The target is a DUF86 domain-containing protein from an Acidobacteriota bacterium.

Target sequence: MMVDTRIFAKRLGALEDYLQRLRSLGEASEADYLADPTIHDLAARYLHLAMEATIDIANHWISDARLRTPDTYRDSFTSLEEAGELEPDLARRLREWAGFRNVLVHDYLTIDHEIAYRAIRDDLDVLDAFRLWALGKLDPDEA

Starting binder sequence: MTEEEREILRLFRKFLREDYERLKAAGESEEILEAFERMMEDTDRKLREGVPKVKNFEHLRRFLESQ

Modelled complex:
Amino acid sequence: MMVDTRIFAKRLGALEDYLQRLRSLGEASEADYLADPTIHDLAARYLHLAMEATIDIANHWISDARLRTPDTYRDSFTSLEEAGELEPDLARRLREWAGFRNVLVHDYLTIDHEIAYRAIRDDLDVLDAFRLWALGKLDPDEA
Amino acid sequence: MTEEEREILRLFRKFLREDYERLKAAGESEEILEAFERMMEDTDRKLREGVPKVKNFEHLRRFLESQ
Repeated sequence: MMVDTRIFAKRLGALEDYLQRLRSLGEASEADYLADPTIHDLAARYLHLAMEATIDIANHWISDARLRTPDTYRDSFTSLEEAGELEPDLARRLREWAGFRNVLVHDYLTIDHEIAYRAIRDDLDVLDAFRLWALGKLDPDEA
Repeated sequence: MTEEEREILRLFRKFLREDYERLKAAGESEEILEAFERMMEDTDRKLREGVPKVKNFEHLRRFLESQ
């Protein structure tokens, strides 16, 4: 890896922070989460930020490794899969997350907070697995 | 609201400000920054006017402790 790793590492640190905050916010019962706009609005913002960081990291690596340029954010994970970078099951689940990201960005006034809560409780492992893959790309000794 | 609940809101307000400044320095979108501004304003209103009870007090306390 010969490109400026500082930006890549900073995005990884941000993703880690957002995931930690989401896990903590998701410790509420579903009823308490849904009843309090303070909690579900904050969680919606960190979900948005976590997906943006994930997509930014993916596209940074695609550019640096000169992989096939994706047409969409969903296609970014397909490009990584085609290159042998991501296991098929992980790539499939990340494409599903990219679909959810579009709702968070374009339809935030109509976000289904029940679906967001379930994603926080059940599916953050996908983003964490991606983070660990990306962490493996960071090699400060490579010049 | 109790004094303990009031203190948790003060801590939450401080968390929101610190995170807002971090996000602003990172160049995050105006939509994200405005959302944090609204959350800070709502928290300030609760502190100024008082509320009968802080919803999700235990959860909010645990969240802030993990930060």

All structures and outcomes here are computed predictions, and none has been tested by experiment.

## Design 1

Problem: Is the binder mutation F36→N likely to hurt the interaction with the target?

Solution: Yes, a large loss of binding is predicted. In the binder's second helix, F36 rests against target L42, R45 and Y46. With asparagine there, the binder cannot be placed reliably, which suggests that a small polar amide cannot replace the ring's broad nonpolar surface. The starting design remains the current lead.

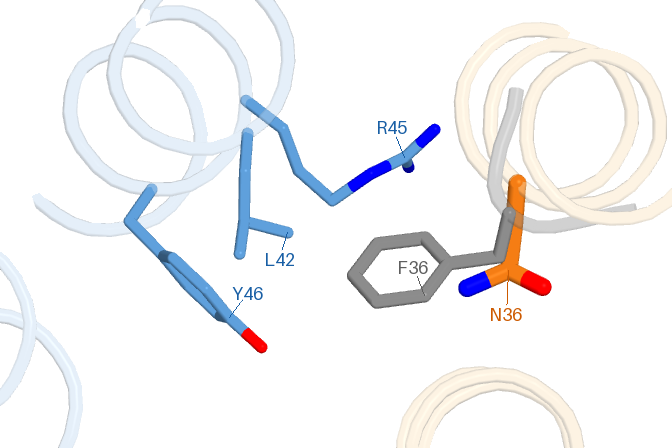
F36→N, with the old side chain in gray, the new one in orange, and target L42, R45 and Y46 in blue. Dashes in these pictures mark polar contacts in a single prediction; some don't hold up in repeat predictions, and the text doesn't count them.

## Design 2

Problem: Is D19→E worth making in the binder?

Solution: Probably, yes; a gain in binding is predicted. This first-helix position keeps its salt bridge to target R21 and hydrogen bond to target Y46, and now also packs against that tyrosine. Binder E28 gains a salt bridge to target R11. The extra methylene may let the acid reach its partners more comfortably. This becomes the current lead.

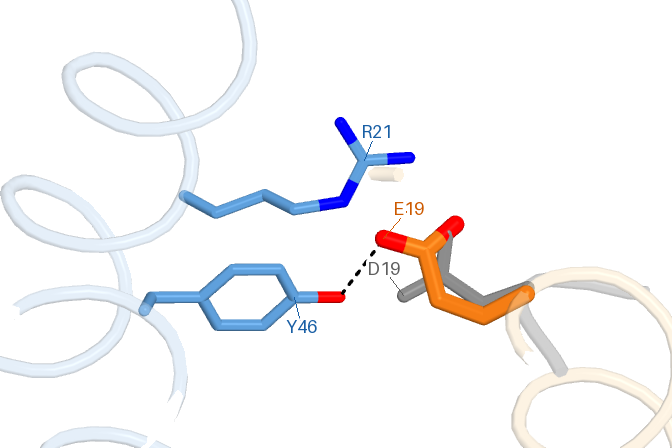
D19→E beside target R21 and Y46.

## Design 3

Problem: Does A35→S favor or disfavor binding?

Solution: Neither, according to the prediction. Binder A35, in the second helix, touches target R45. Serine keeps that contact and adds a hydrogen bond to it, which may only repay the cost of taking the hydroxyl out of water. The mutation is not kept.

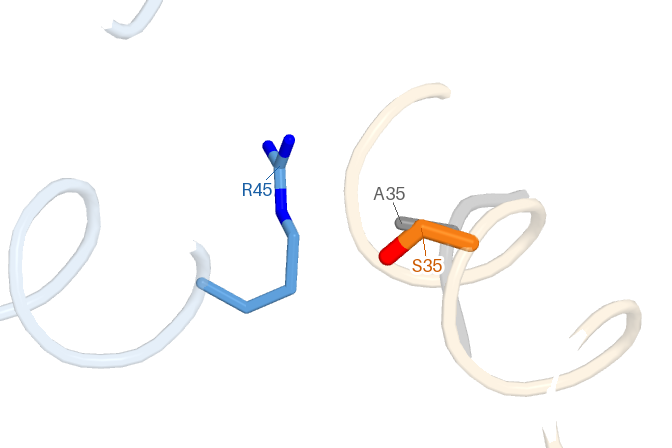
A35→S beside target R45.

## Design 4

Problem: Would N56→R weaken the interaction?

Solution: Yes, predicted binding falls sharply. From a binder loop, N56 hydrogen-bonds to the backbone of target D32 and lies against target D36. Arginine retains only the D36 contact and forms no salt bridge with either acid. A short amide seems to fit here better than a long cation, so the current lead keeps N56.

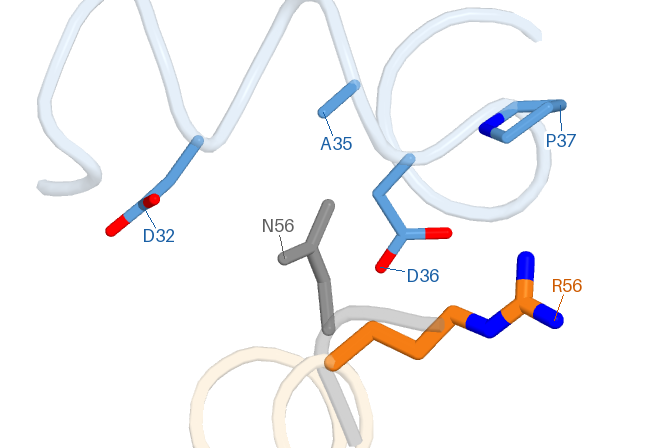
N56→R with target D32, A35, D36 and P37.

## Design 5

Problem: Consider L23→F. Is it worth it?

Solution: Probably not; binding is predicted to fall. At this first-helix position, both leucine and phenylalanine contact target Y18 and L49, but binder E19 loses its packing against target Y46. The larger, stiffer ring may nudge the helix out of its preferred fit. L23 stays.

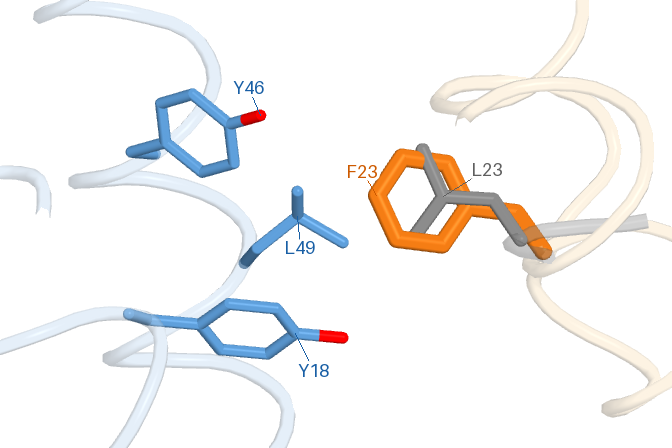
L23→F with target Y18, Y46 and L49.

## Design 6

Problem: How does R22→A affect binding?

Solution: Little change is expected. Binder R22, in the first helix, sits near the similarly positive target R21, whereas alanine makes no lasting target contact. The apparent repulsion probably costs little, perhaps because water screens the charges. The current lead is unchanged.

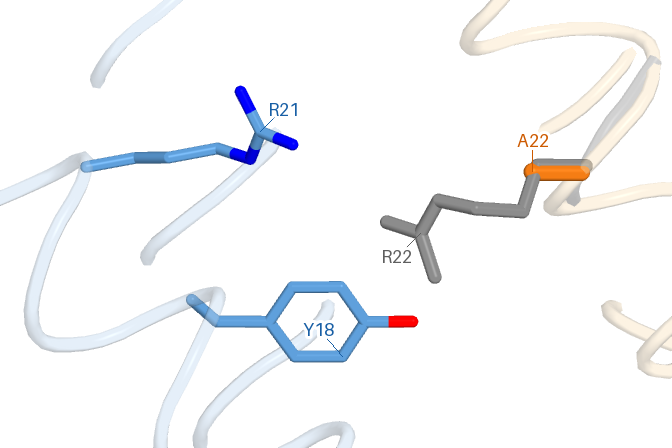
R22→A near target Y18 and R21.

## Design 7

Problem: Is L23→W likely to harm the interaction?

Solution: Yes, the predicted loss is large. Binder L23 fits against target Y18 and L49, but tryptophan leaves no dependable bound arrangement. Together with the phenylalanine result, this suggests a size limit: the bigger the ring, the poorer the fit. The mutation is dropped.

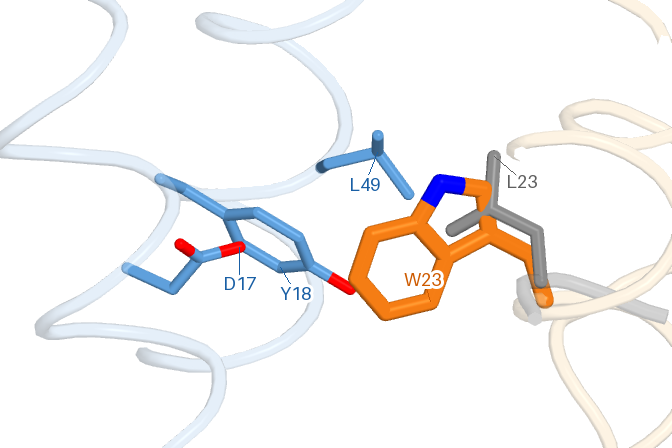
L23→W with target D17, Y18 and L49.

## Design 8

Problem: Would F12→Q be a worthwhile change?

Solution: Probably not; a steep fall in binding is predicted. Both side chains reach from the first helix to target T38. Elsewhere, binder M39 gains contact with target D41, and binder S66 loses its hydrogen bond to target S24. These shifts hardly explain so large a loss, though a ring may cover the threonine better than a flexible amide. The mutation is not kept.

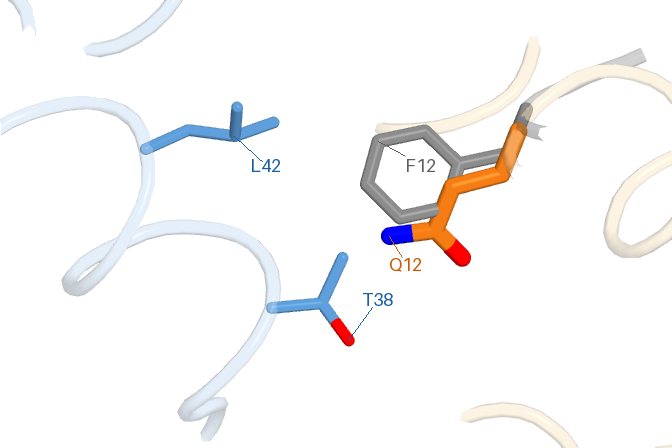
F12→Q beside target T38 and L42.

## Design 9

Problem: Is binding favored or disfavored by V51→K?

Solution: It is predicted to be favored. Neither residue at this loop position contacts the target consistently, although binder F15 now packs against target R21. Lysine may suit an exposed loop better than valine, but the contacts offer no direct explanation. V51→K joins D19→E in the current lead.

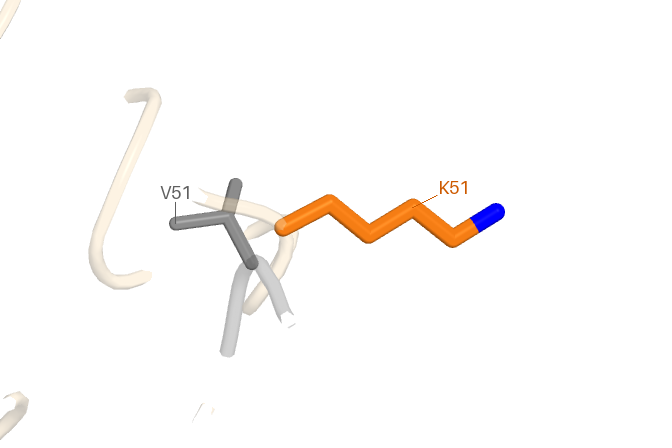
V51→K, with no target residue near enough to draw.

## Design 10

Problem: Is R17→E/I32→M likely to hurt the interaction?

Solution: No, it is predicted to help. Binder position 17, in the first helix, has no steady partner on the target either way. In the second helix, I32 touches target H48 and L49, and the longer, flexible methionine also reaches target R45. Binder H59 gains a hydrogen bond to the backbone of target L25 but loses contact with target D32, while binder R38 approaches the like-charged target R45.

Methionine's reach is a plausible contributor, but neither mutation is tested alone. Both enter the current lead.

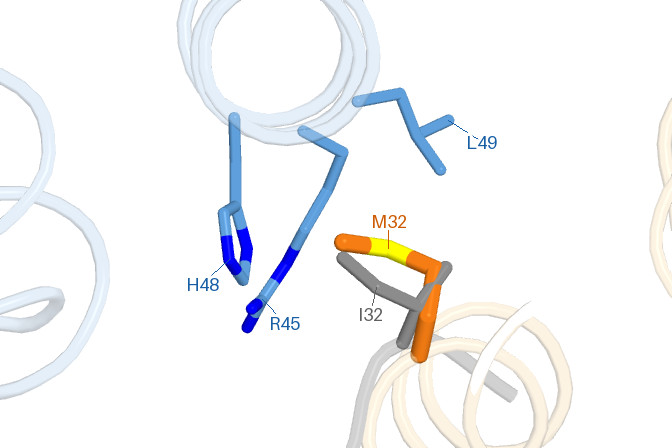
I32→M with target R45, H48 and L49.

## Design 11

Problem: Is there anything to gain from H59→L?

Solution: Not for binding; no real change is expected. Binder H59, in the third helix, hydrogen-bonds to the backbone of target L25 and touches target A28 and I39. Leucine gives up the bond, keeps the packing and adds target D32, while binder L60 loses contact with target T38. Nonpolar packing may compensate for the missing bond. H59 stays.

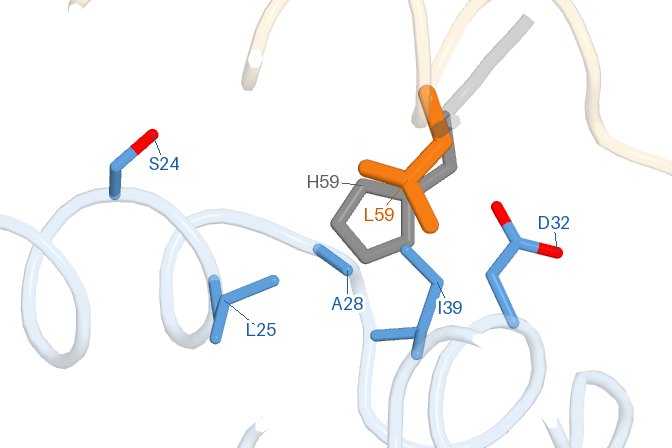
H59→L among target S24, L25, A28, D32 and I39.

## Design 12

Problem: Does A25→N/L60→P work for or against binding?

Solution: Strongly against it, in the prediction. The backbone of binder A25, in the first helix, hydrogen-bonds to target K10, and binder L60, in the third, lies against target T38 and I39. The variant has no reliable placement on the target. Proline lacks the backbone NH that a helix needs and may distort this one, though the asparagine could also contribute. Neither is kept.

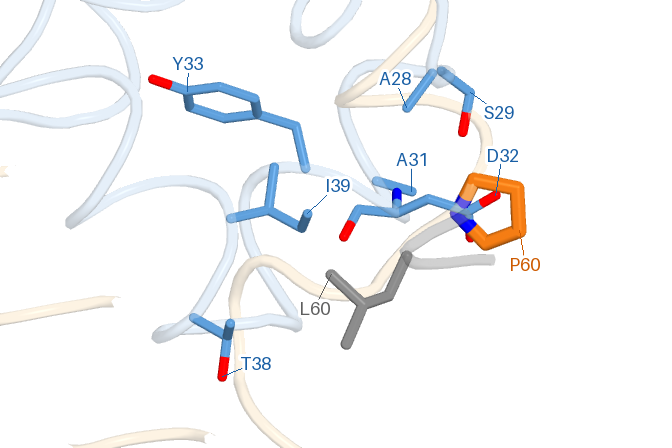
L60→P, laid onto the earlier design's pose, with nearby target residues including D32, T38 and I39.

## Design 13

Problem: Should we expect E18→K to weaken the interaction?

Solution: Yes, modelled binding declines. Neither side chain at this first-helix position holds a target contact, so contacts do not explain the result. Reversing the charge might disturb the binder's own helix or its longer-range attraction to the target. The current lead keeps E18.

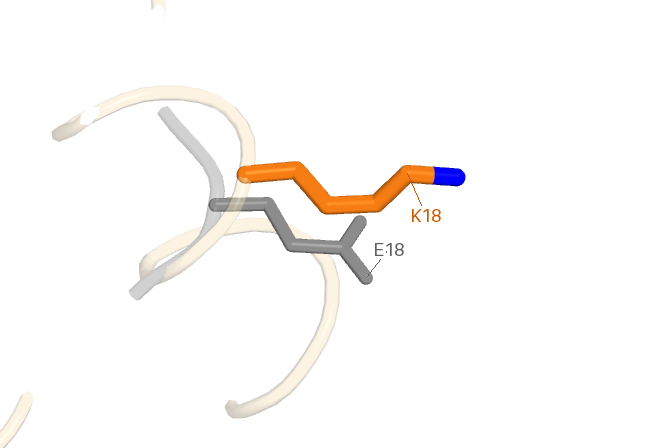
E18→K, with no target residue close enough to show.

## Design 14

Problem: Is the pair L60→F/F63→L worth adopting?

Solution: Probably not; binding is predicted to fall a long way. In the binder's third helix, L60 contacts target T38 and I39, while F63 spans target R21, S24, L25 and L42. Swapping them preserves composition but leaves the bound arrangement uncertain. Shape at each site appears to matter beyond hydrophobicity, although the two effects cannot be separated. Both mutations are dropped.

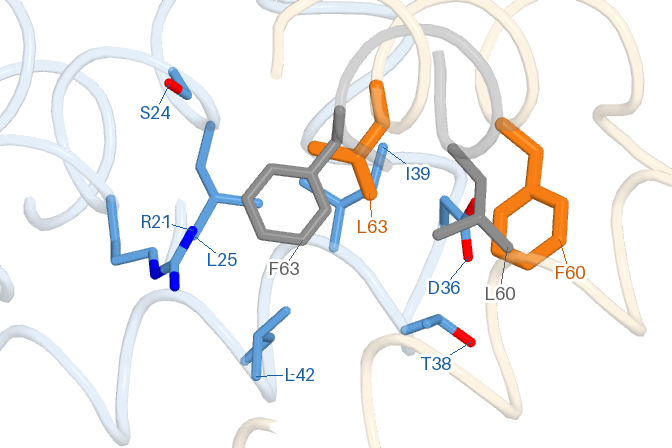
L60→F/F63→L with target R21, S24, L25, D36, T38, I39 and L42.

## Design 15

Problem: Does F12→Y/K46→Q favor or disfavor binding?

Solution: It favors predicted binding. In the current lead, F12 touches target T38 and L42; tyrosine keeps only T38. In the second helix, glutamine gives up the hydrogen bond from binder K46 to target T38. Binder L60 also leaves that threonine, but the binder loop engages: V54 meets target T38, and K55 packs against target D36 and makes a backbone hydrogen bond to it.

The loop contacts may outweigh the losses, though neither mutation can be credited alone. Both are carried into the current lead.

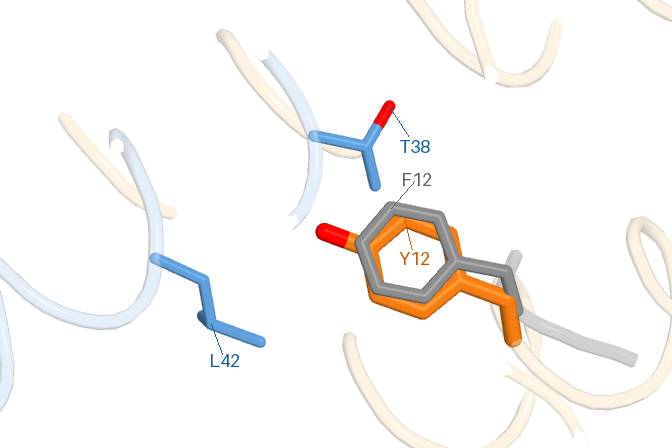
F12→Y beside target T38 and L42.

## Design 16

Problem: Is F36→Y/N56→Q likely to impair the interaction?

Solution: Yes, weaker binding is predicted. Binder F36 contacts target L42 and R45, while tyrosine retains only R45. Glutamine at binder position 56 keeps the backbone hydrogen bond to target D36 and adds packing against target D32 and D36.

Binder F15 and M39 gain contacts with target L42 and R45, respectively. However, binder E19 and L23 lose their packing against target Y46 and Y18, and binder E28 loses its salt bridge to target R11. The added hydroxyl, the longer amide or both may shift the binder. Neither is kept.

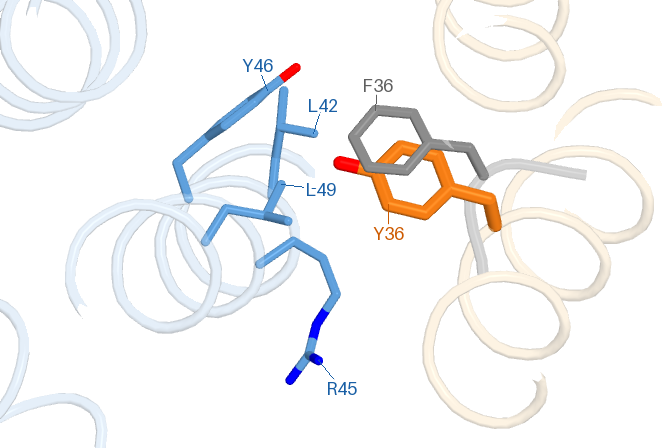
F36→Y with target L42, R45, Y46 and L49.

## Design 17

Problem: Would R22→E/E28→K pay off?

Solution: Not for binding, which is predicted to stay about level. Glutamate at binder position 22 removes the like charge near target R21 but finds no steady partner. In a binder loop, E28 forms a salt bridge to target R11 and a hydrogen bond to target Y18; lysine trades these for a salt bridge to target E52, still touching target L49.

Binder F15 gains contact with target Y46, while binder L23, H59 and F63 lose target Y18, A28 and S24, respectively. Gains and losses may cancel. The current lead is unchanged.

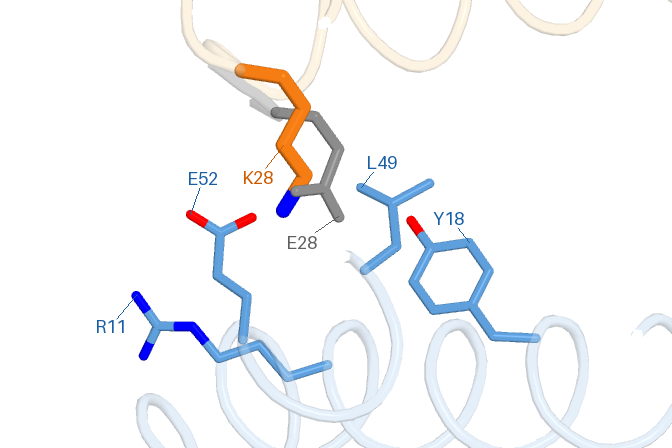
E28→K with target R11, Y18, L49 and E52.

## Design 18

Problem: Does R22→Y/F63→I help or hinder binding?

Solution: It is predicted to hinder it. Tyrosine at binder position 22 replaces the charge near target R21 with a hydrogen bond to target D17 and packing against target Y18. Binder F63 covers target R21, S24, L25 and L42, but isoleucine reaches only L25, and binder H59 loses its bond to that residue's backbone. Since position 22 tolerates other changes, losing the ring is the likelier cause, though it is not isolated. Neither mutation is kept.

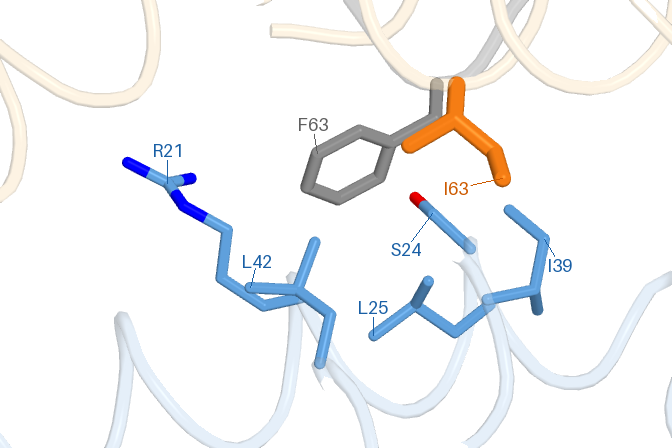
F63→I with target R21, S24, L25, I39 and L42.

## What the predictions favor

The best design overall is Design 15, which carries F12→Y/R17→E/D19→E/I32→M/K46→Q/V51→K and is predicted to bind far better than the start.

Final binder sequence: MTEEEREILRLYRKFLEEEYERLKAAGESEEMLEAFERMMEDTDRQLREGKPKVKNFEHLRRFLESQ

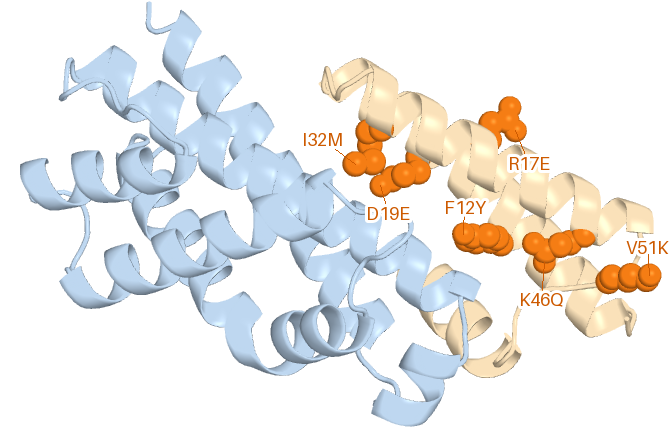
The final complex, with the target in pale blue, the binder in pale orange, and side chains that differ from the start as orange spheres.

The predictions favor closely fitted nonpolar side chains over target L25, L42, R45 and L49. On the binder, that means phenylalanine at 36 and probably 63, leucine at 23, and an aliphatic residue such as methionine at 32. An aromatic ring at binder position 12 appears to suit target T38.

Among polar residues, they favor glutamate at binder position 19, facing target R21 and Y46, and asparagine at binder position 56, beside target D36. Away from direct contact, they prefer lysine to valine at binder position 51 and glutamate to lysine at 18. Binder positions 22, 35 and 59 tolerate some change.

The predictions argue against rings at binder position 23, amides at 12 or 36, arginine at 56, and probably proline within the third helix. An added hydrogen bond or a removed like charge is not enough by itself to improve predicted binding.